The starting design, an 83-residue minibinder, laid its single strand along a strand of the target, an Actinomycetota protein of the DUF3052 family. Its first helix faced an arginine-rich target helix, and its second lay across the target's sheet. All structures and changes in binding described here came from computation, not experiment.

Target: MFVTERVRLERRLARLVAAIEPDGMIWVAWPKKAARVPTDVTEDVVRELALAAGVVDVKVCAIDATWSGLKLVVRVADRRR

Starting design: SEYEEEYEKKMKEFKEEHKDDPKMRKLAKKALEKAFEILGNPKAFKKLLKKVKKINKLLAQMIELMLKAKQNGVFVFQNPGLQ

Predicted starting complex, target first:
């Protein structure tokens, strides 16, 4: 398998942002570093990819000791579409 | 993951089935948001899922897919708007 979790996340975000209602939300979850899950996705990566896709984070979700989450929305300026 | 793709299919079906039902769409938005927030709490998650199964089978299936996706690493879900 040559597709990384970062590449999968980027592709999925782009597709979801293209399809989402202006007042909808996208949620991303990833394992914390302490969970020792092999992944190239971190909080910084999620925020970087979200900005590139046209969404911004509005809330950090404390899912549990091993999982972090972010809630993402379309930027307010872009919602006028 | 395959669970994320199945979730997207069910969300599309849900939106079409309930396009003229704003009460159900509002309930779904709240239920899905709650399910995501409590993914790390198995007792609360199962309790929510039990309640949702009584209300809407498709919505319950979407909530189940969130839990399955958690086991497979990074996952992404949408929650519909109210429009």
């Amino acid at each position: 398998m040559f597709v990384t979790e970062r590449v999968r996340l980027e592709r999925r975000l782009a597709r979801l942002v293209a399809a989402i209602e202006p007042d909808g939300m996208i949620w991303v979850a990833w394992p914390k570093k302490a969970a020792r899950v092999p992944t190239d996705v971190t909080e910084d990566v999620v925020r970087e990819l979200a900005l590139a896709a046209g969404v911004v984070d509005v809330k950090v979700c404390a899912i549990d000791a091993t999982w972090s989450g972010l809630k993402l929305v379309v930027r307010v300026a872009d919602r006028r579409r | 993951s395959e669970y994320e793709e199945e979730y997207e299919k069910k969300m599309k079906e849900f939106k079409e089935e309930h396009k003229d039902d704003p009460k159900m769409r509002k309930l779904a938005k709240k239920a899905l948001e709650k399910a995501f927030e409590i993914l790390g709490n198995p007792k609360a998650f199962k309790k929510l899922l039990k309640k949702v199964k009584k209300i809407n089978k498709l919505l319950a299936q979407m909530i189940e897919l969130m839990l399955k996706a958690k086991q497979n690493g990074v996952f992404v879900f949408q929650n519909p708007g109210l429009q």

Each round mutated the binder and compared it with the reference, the best design up to then.

## Round 1: the second helix

E33→L replaced a glutamate that lay against target W27 and paired with K71. F36→Y altered a ring resting on target W27, A29, C61 and I63. The variant ranked worse. L33 touched both old partners but could form no salt bridge, while Y36 hydrogen-bonded to the target's V28 backbone and left A29 and C61. Either loss may have mattered.

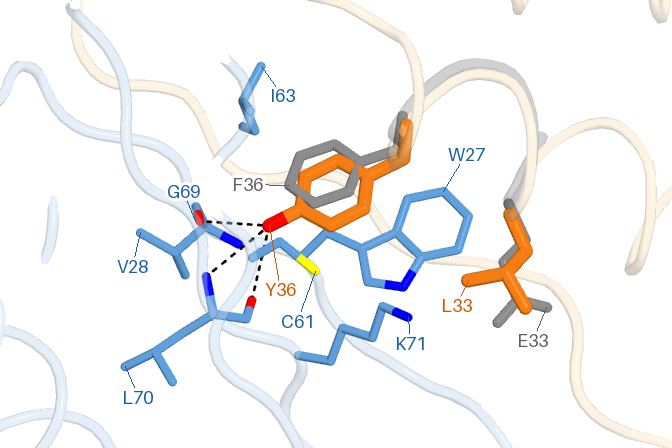
F36→Y and E33→L near target W27, C61, I63 and K71, with old side chains gray, new ones orange and target residues blue. Each close-up shows one of several predicted models, with close polar atoms joined by dashes; the text goes by what most predictions agree on, which may be fewer bonds.

## Round 2: two aromatic rings

E5→W removed salt bridges to target R12 and R15, and G40→Y enlarged a loop residue that grazed target I63 and D64. The design fell below the reference. W5 lay against target R15, and Y40 against I63 and D64, but this packing apparently did not repay the lost charge pairs or glycine flexibility.

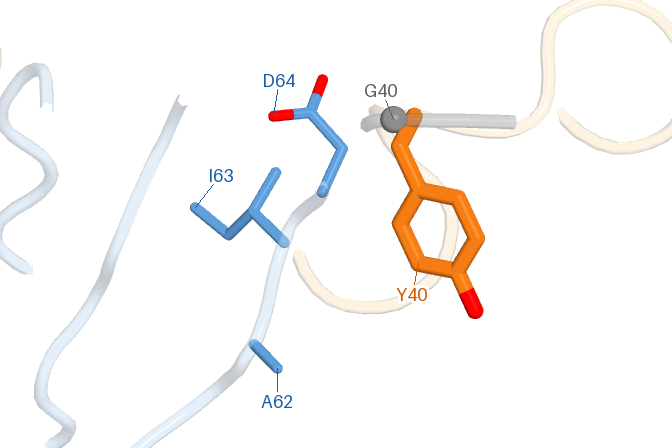
G40→Y beside target A62, I63 and D64.

## Round 3: the first helix

E4→D shortened a salt-bridge partner of target R12, and E8→R reversed a charge beside target L16. The ranking hardly moved. D4 kept its bridge, while R8 packed against target L16 and R15, perhaps offsetting repulsion from that arginine.

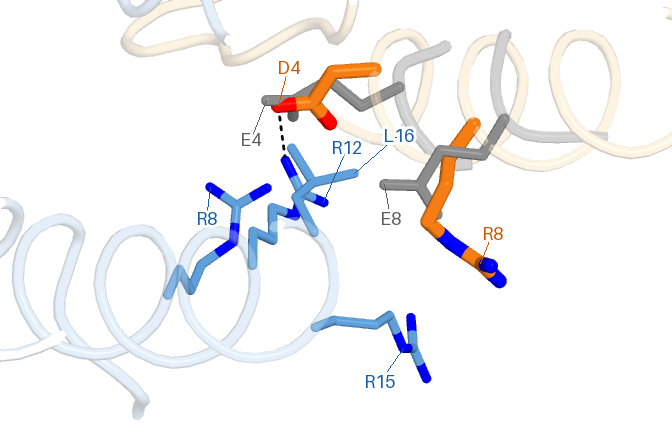
E8→R and E4→D with target R8, R12, R15 and L16.

## Round 4: loop, helix and strand

L39→A trimmed a residue at the edge of target I63. K70→Q neutralized a lysine that contacted target D64 and W67, and V76→T altered a valine nestled against target R12, L16 and V28. Together they ranked worse. A39 stayed peripheral, Q70 lost the salt bridge, and T76 hydrogen-bonded to target R12 but left L16. The lost bridge and reduced nonpolar cover were both plausible causes.

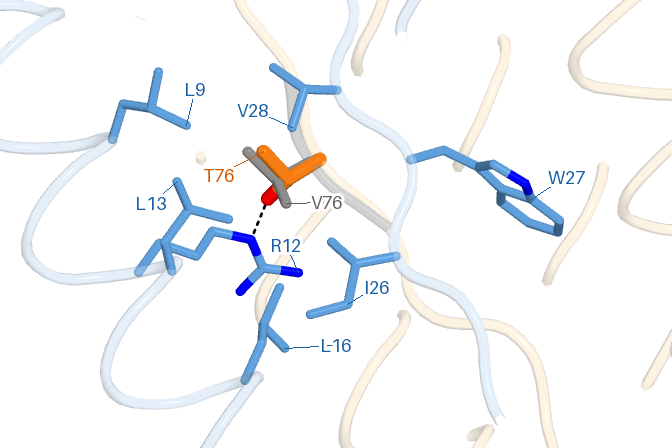
V76→T among target R12, L16 and V28.

## Round 5: positions 36 and 40

F36→E put an acid in place of the ring on the target's sheet, and G40→N added a side chain near target I63 and D64. This ranked far worse, and no reliable binding arrangement emerged. A charge on so nonpolar a patch was probably costly, though N40 may have contributed.

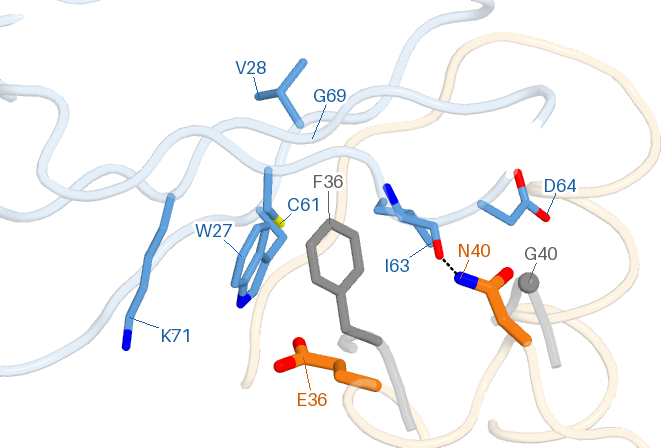
F36→E and G40→N near target W27, C61, I63 and D64.

## Round 6: around target W27

E33→K reversed the charge paired with target K71, N72→I changed a residue skirting target E5, and F77→Y altered one whose backbone bonded to target W27. The result was far worse, with the binder's placement uncertain. Repulsion between K33 and target K71 offered one possible explanation.

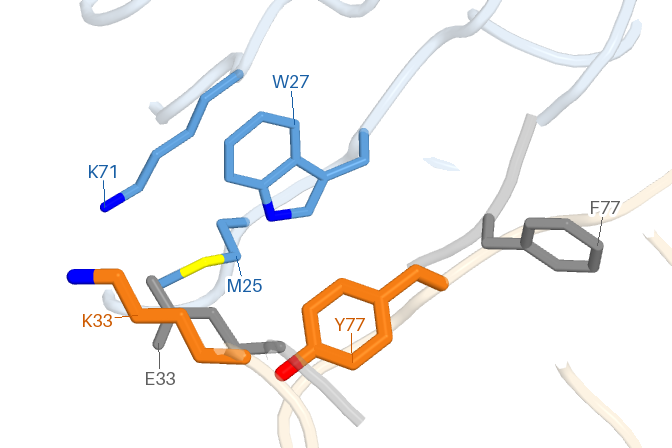
F77→Y and E33→K with target M25, W27 and K71.

## Round 7: along the strand

F75→T removed a ring lying on target A29 and W67, and N79→F enlarged a residue touching target W27. Both positions paired through their backbones with the target's strand. The variant ranked level with the reference. The backbone bonds survived, T75 lost the ring's packing, and F79 still touched target W27. Either both changes were tolerated or their effects cancelled.

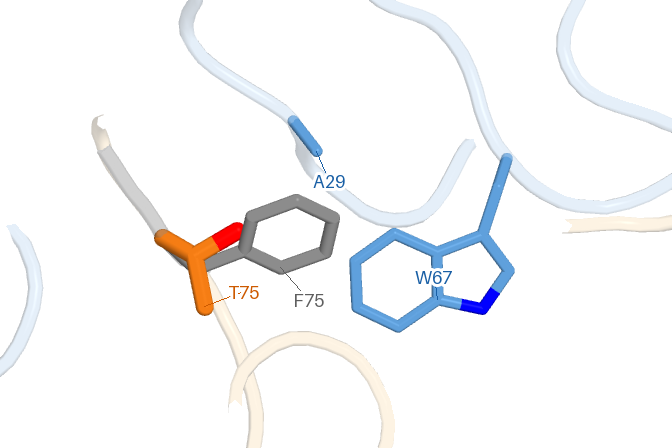
F75→T beside target A29 and W67.

## Round 8: facing the target helix

E8→D shortened the acid beside target L16, and V76→A shrank the valine against target R12, L16 and V28. Q78→F replaced a glutamine that only brushed target L16, I20, M25 and I26. The trio ranked better and became the reference. D8 formed a salt bridge with target R12, and A76 bonded to that arginine through its backbone while retaining V28. F78 packed against target L16, I20 and I26, likely filling an underused hydrophobic site, although its contribution was not isolated.

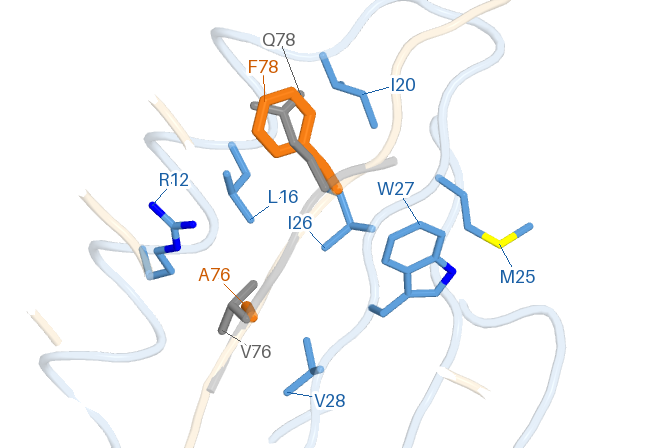
V76→A and Q78→F among target R12, L16, I20, I26 and V28.

## Round 9: two phenylalanines

F36→M replaced a ring that now also reached target V28 and G69, and F77→A cut back the residue paired with target W27. They ranked far worse. M36 touched only W27, and A77 traded its strand pairing for a backbone bond to target R12. Binder L32 and E33 also left that tryptophan, suggesting a general loosening around it.

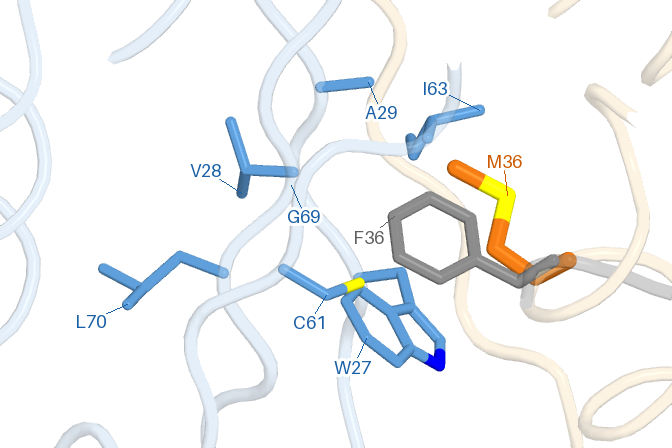
F36→M over target W27, A29, C61 and I63.

## Round 10: two branched side chains

G73→V enlarged a loop residue close to target E5 and W67, while F78→I replaced the ring against target L16, I20 and I26. A far worse ranking followed, without a dependable model of the complex. Valine may have strained the loop, or isoleucine may have filled the ring's site poorly.

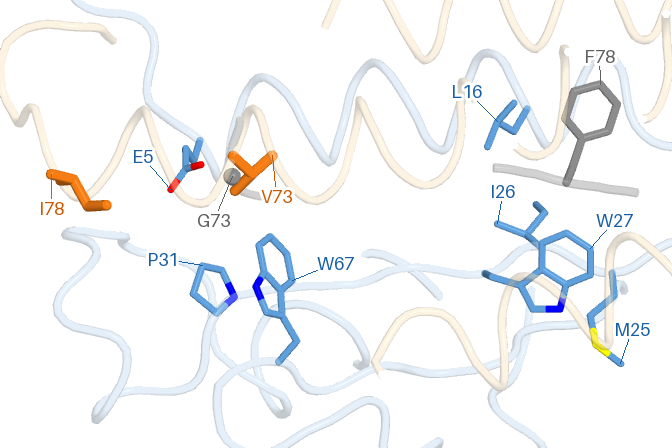
F78→I and G73→V laid onto the earlier design's pose, near target E5, L16, I26 and W67.

## Round 11: three nonpolar positions

F36→S removed the ring on the target's sheet. V74→F enlarged a residue fitted among target E5, L9, W30 and V41, and F75→H changed the ring on target A29 and W67. This set ranked far worse and could not be placed with confidence. Lost packing at position 36 and crowding at 74 were plausible causes.

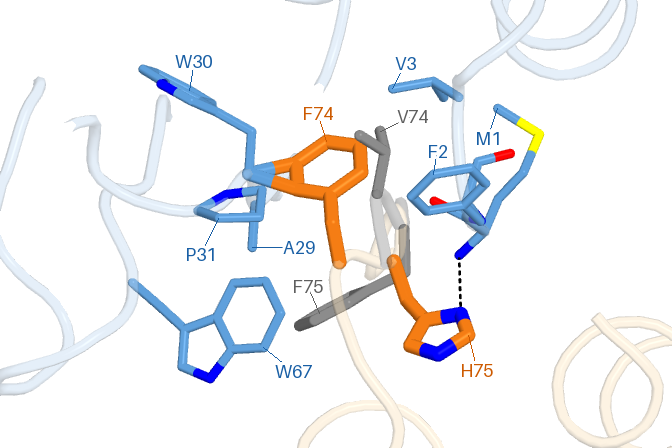
V74→F and F75→H near target A29, W30, P31 and W67.

## Round 12: positions 8 and 79

D8→E lengthened the acid paired with target R12. N79→I replaced an asparagine that touched target W27 and hydrogen-bonded to the M25 backbone. The pair ranked worse. E8 bridged to both target R12 and R15, and I79 kept the strand pairing and packed on M25 and W27. An extra hydrogen bond from N79 and some second-helix packing disappeared, but the contacts gave no clear explanation.

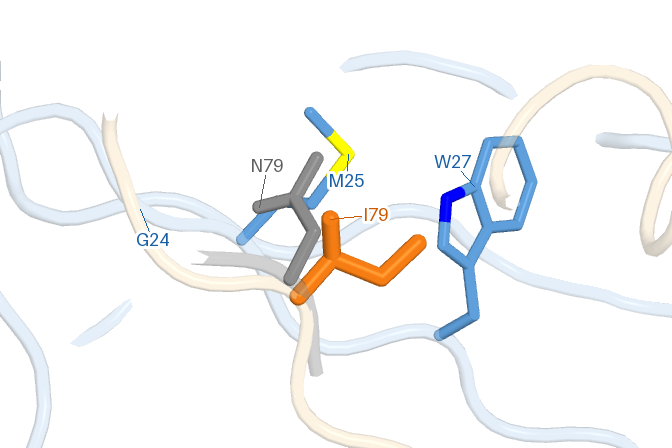
N79→I with target G24, M25 and W27.

## Round 13: helix and tail

F36→L exchanged the ring on the target's sheet for a branched chain, and L82→M changed a residue backbone-bonded to target D23. The reference stayed ahead, as this variant ranked worse. M82 kept its bond and added packing, but L36 reached only target W27. Hydrophobicity alone seemed unable to replace phenylalanine's broad, flat shape.

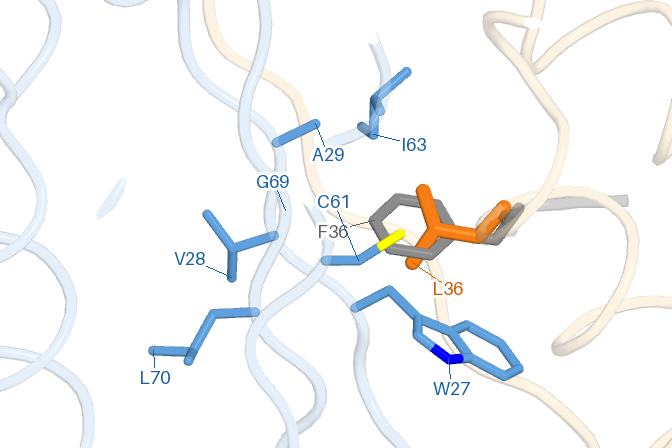
F36→L over target W27, A29, C61 and I63.

## Round 14: the periphery

K46→E reversed a charge with no lasting target contact, and P80→L replaced a proline just grazing target E21 and G24. The design ranked better, and both mutations were carried forward. Neither residue gained contacts. Binder R25 formed a salt bridge with target E21, but other contacts vanished, so the benefit remained largely unexplained.

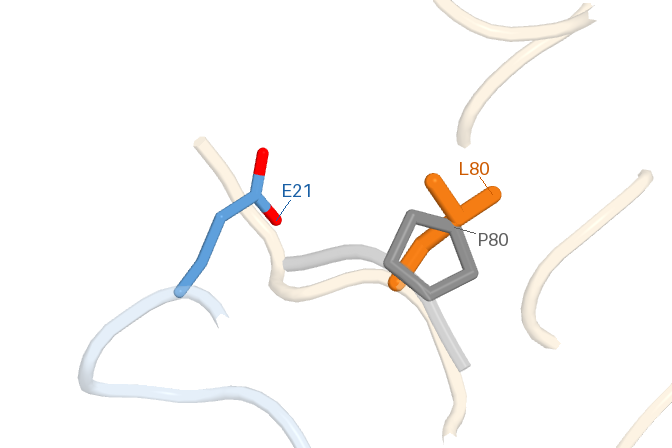
P80→L near target E21.

## Round 15: positions 41 and 77

N41→K changed a loop residue that made no persistent target contact, and F77→I altered the residue backbone-paired with target W27. Ranking better, this variant took over as the reference. K41 remained unengaged, while I77 kept the pairing and also packed against the tryptophan. Isoleucine's preference for strands may have helped, though it was never tested alone.

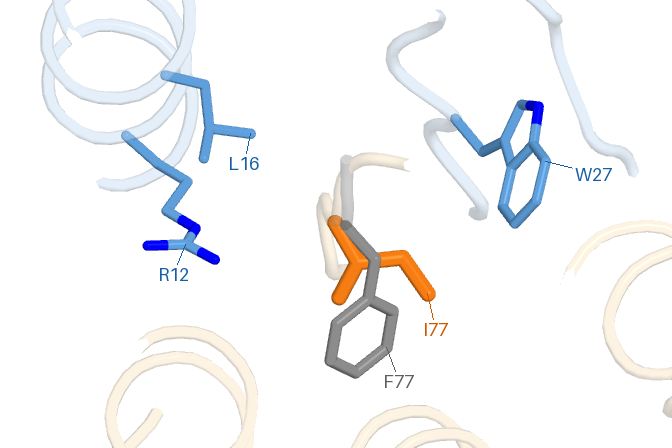
F77→I with target R12, L16 and W27.

## Round 16: two aspartates

E4→D again shortened a partner of target R12, and N79→D charged the residue contacting target M25 and W27. The design ranked far worse. D4 kept its salt bridge, but D79 lost both strand pairing and packing, and the binder shifted. Since D4 had been tolerated in round 3, the charge at position 79 was the likelier cause.

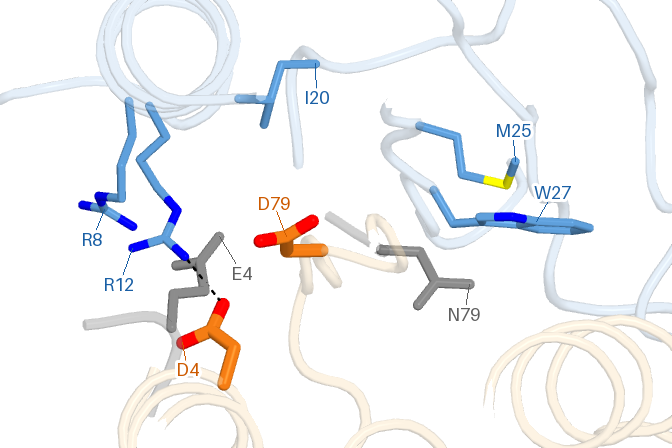
N79→D and E4→D with target R12, I20, M25 and W27.

## What the target favored

The best design came from round 15 and carried E8→D, N41→K, K46→E, V76→A, F77→I, Q78→F and P80→L. It ranked far better than the start, with a confidently predicted interface.

Final design: SEYEEEYDKKMKEFKEEHKDDPKMRKLAKKALEKAFEILGKPKAFEKLLKKVKKINKLLAQMIELMLKAKQNGVFAIFNLGLQ

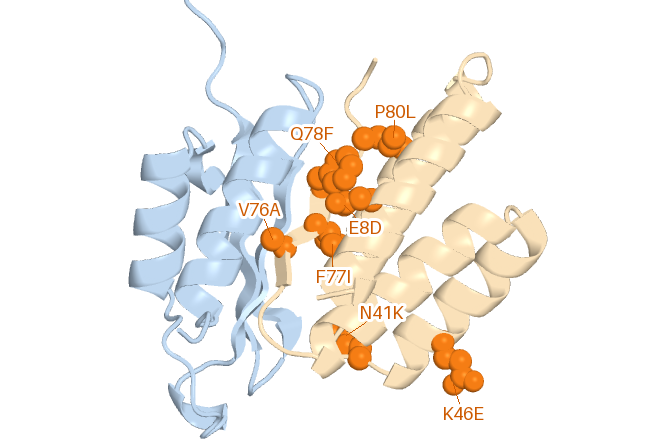
The whole final complex, with the target pale blue, the binder pale orange and side chains differing from the start as orange spheres.

The predictions favored a binder strand whose positions 75, 77 and 79 paired with the backbone of target A29, W27 and M25. The preferred side chains were a compact valine at 74, a small alanine at 76, isoleucine at 77 against target W27, phenylalanine at 78 against target L16, I20 and I26, and neutral asparagine at 79. They also favored phenylalanine at binder position 36, since every variant replacing it ranked lower, although always alongside other mutations.

Around this core, the models favored complementary charges: binder acids at 4, 5 and 8 facing target R12 and R15, acids at 33 and 37 facing target K71, and binder K15, R25 and K70 facing target E21 and D64. They argued against smaller or more polar residues at 36, an acid at 79, and trading away the salt bridges at 5, 33 and 70. Bulk at loop positions 40, 73 and 74 also looked risky, though it appeared only in combined changes.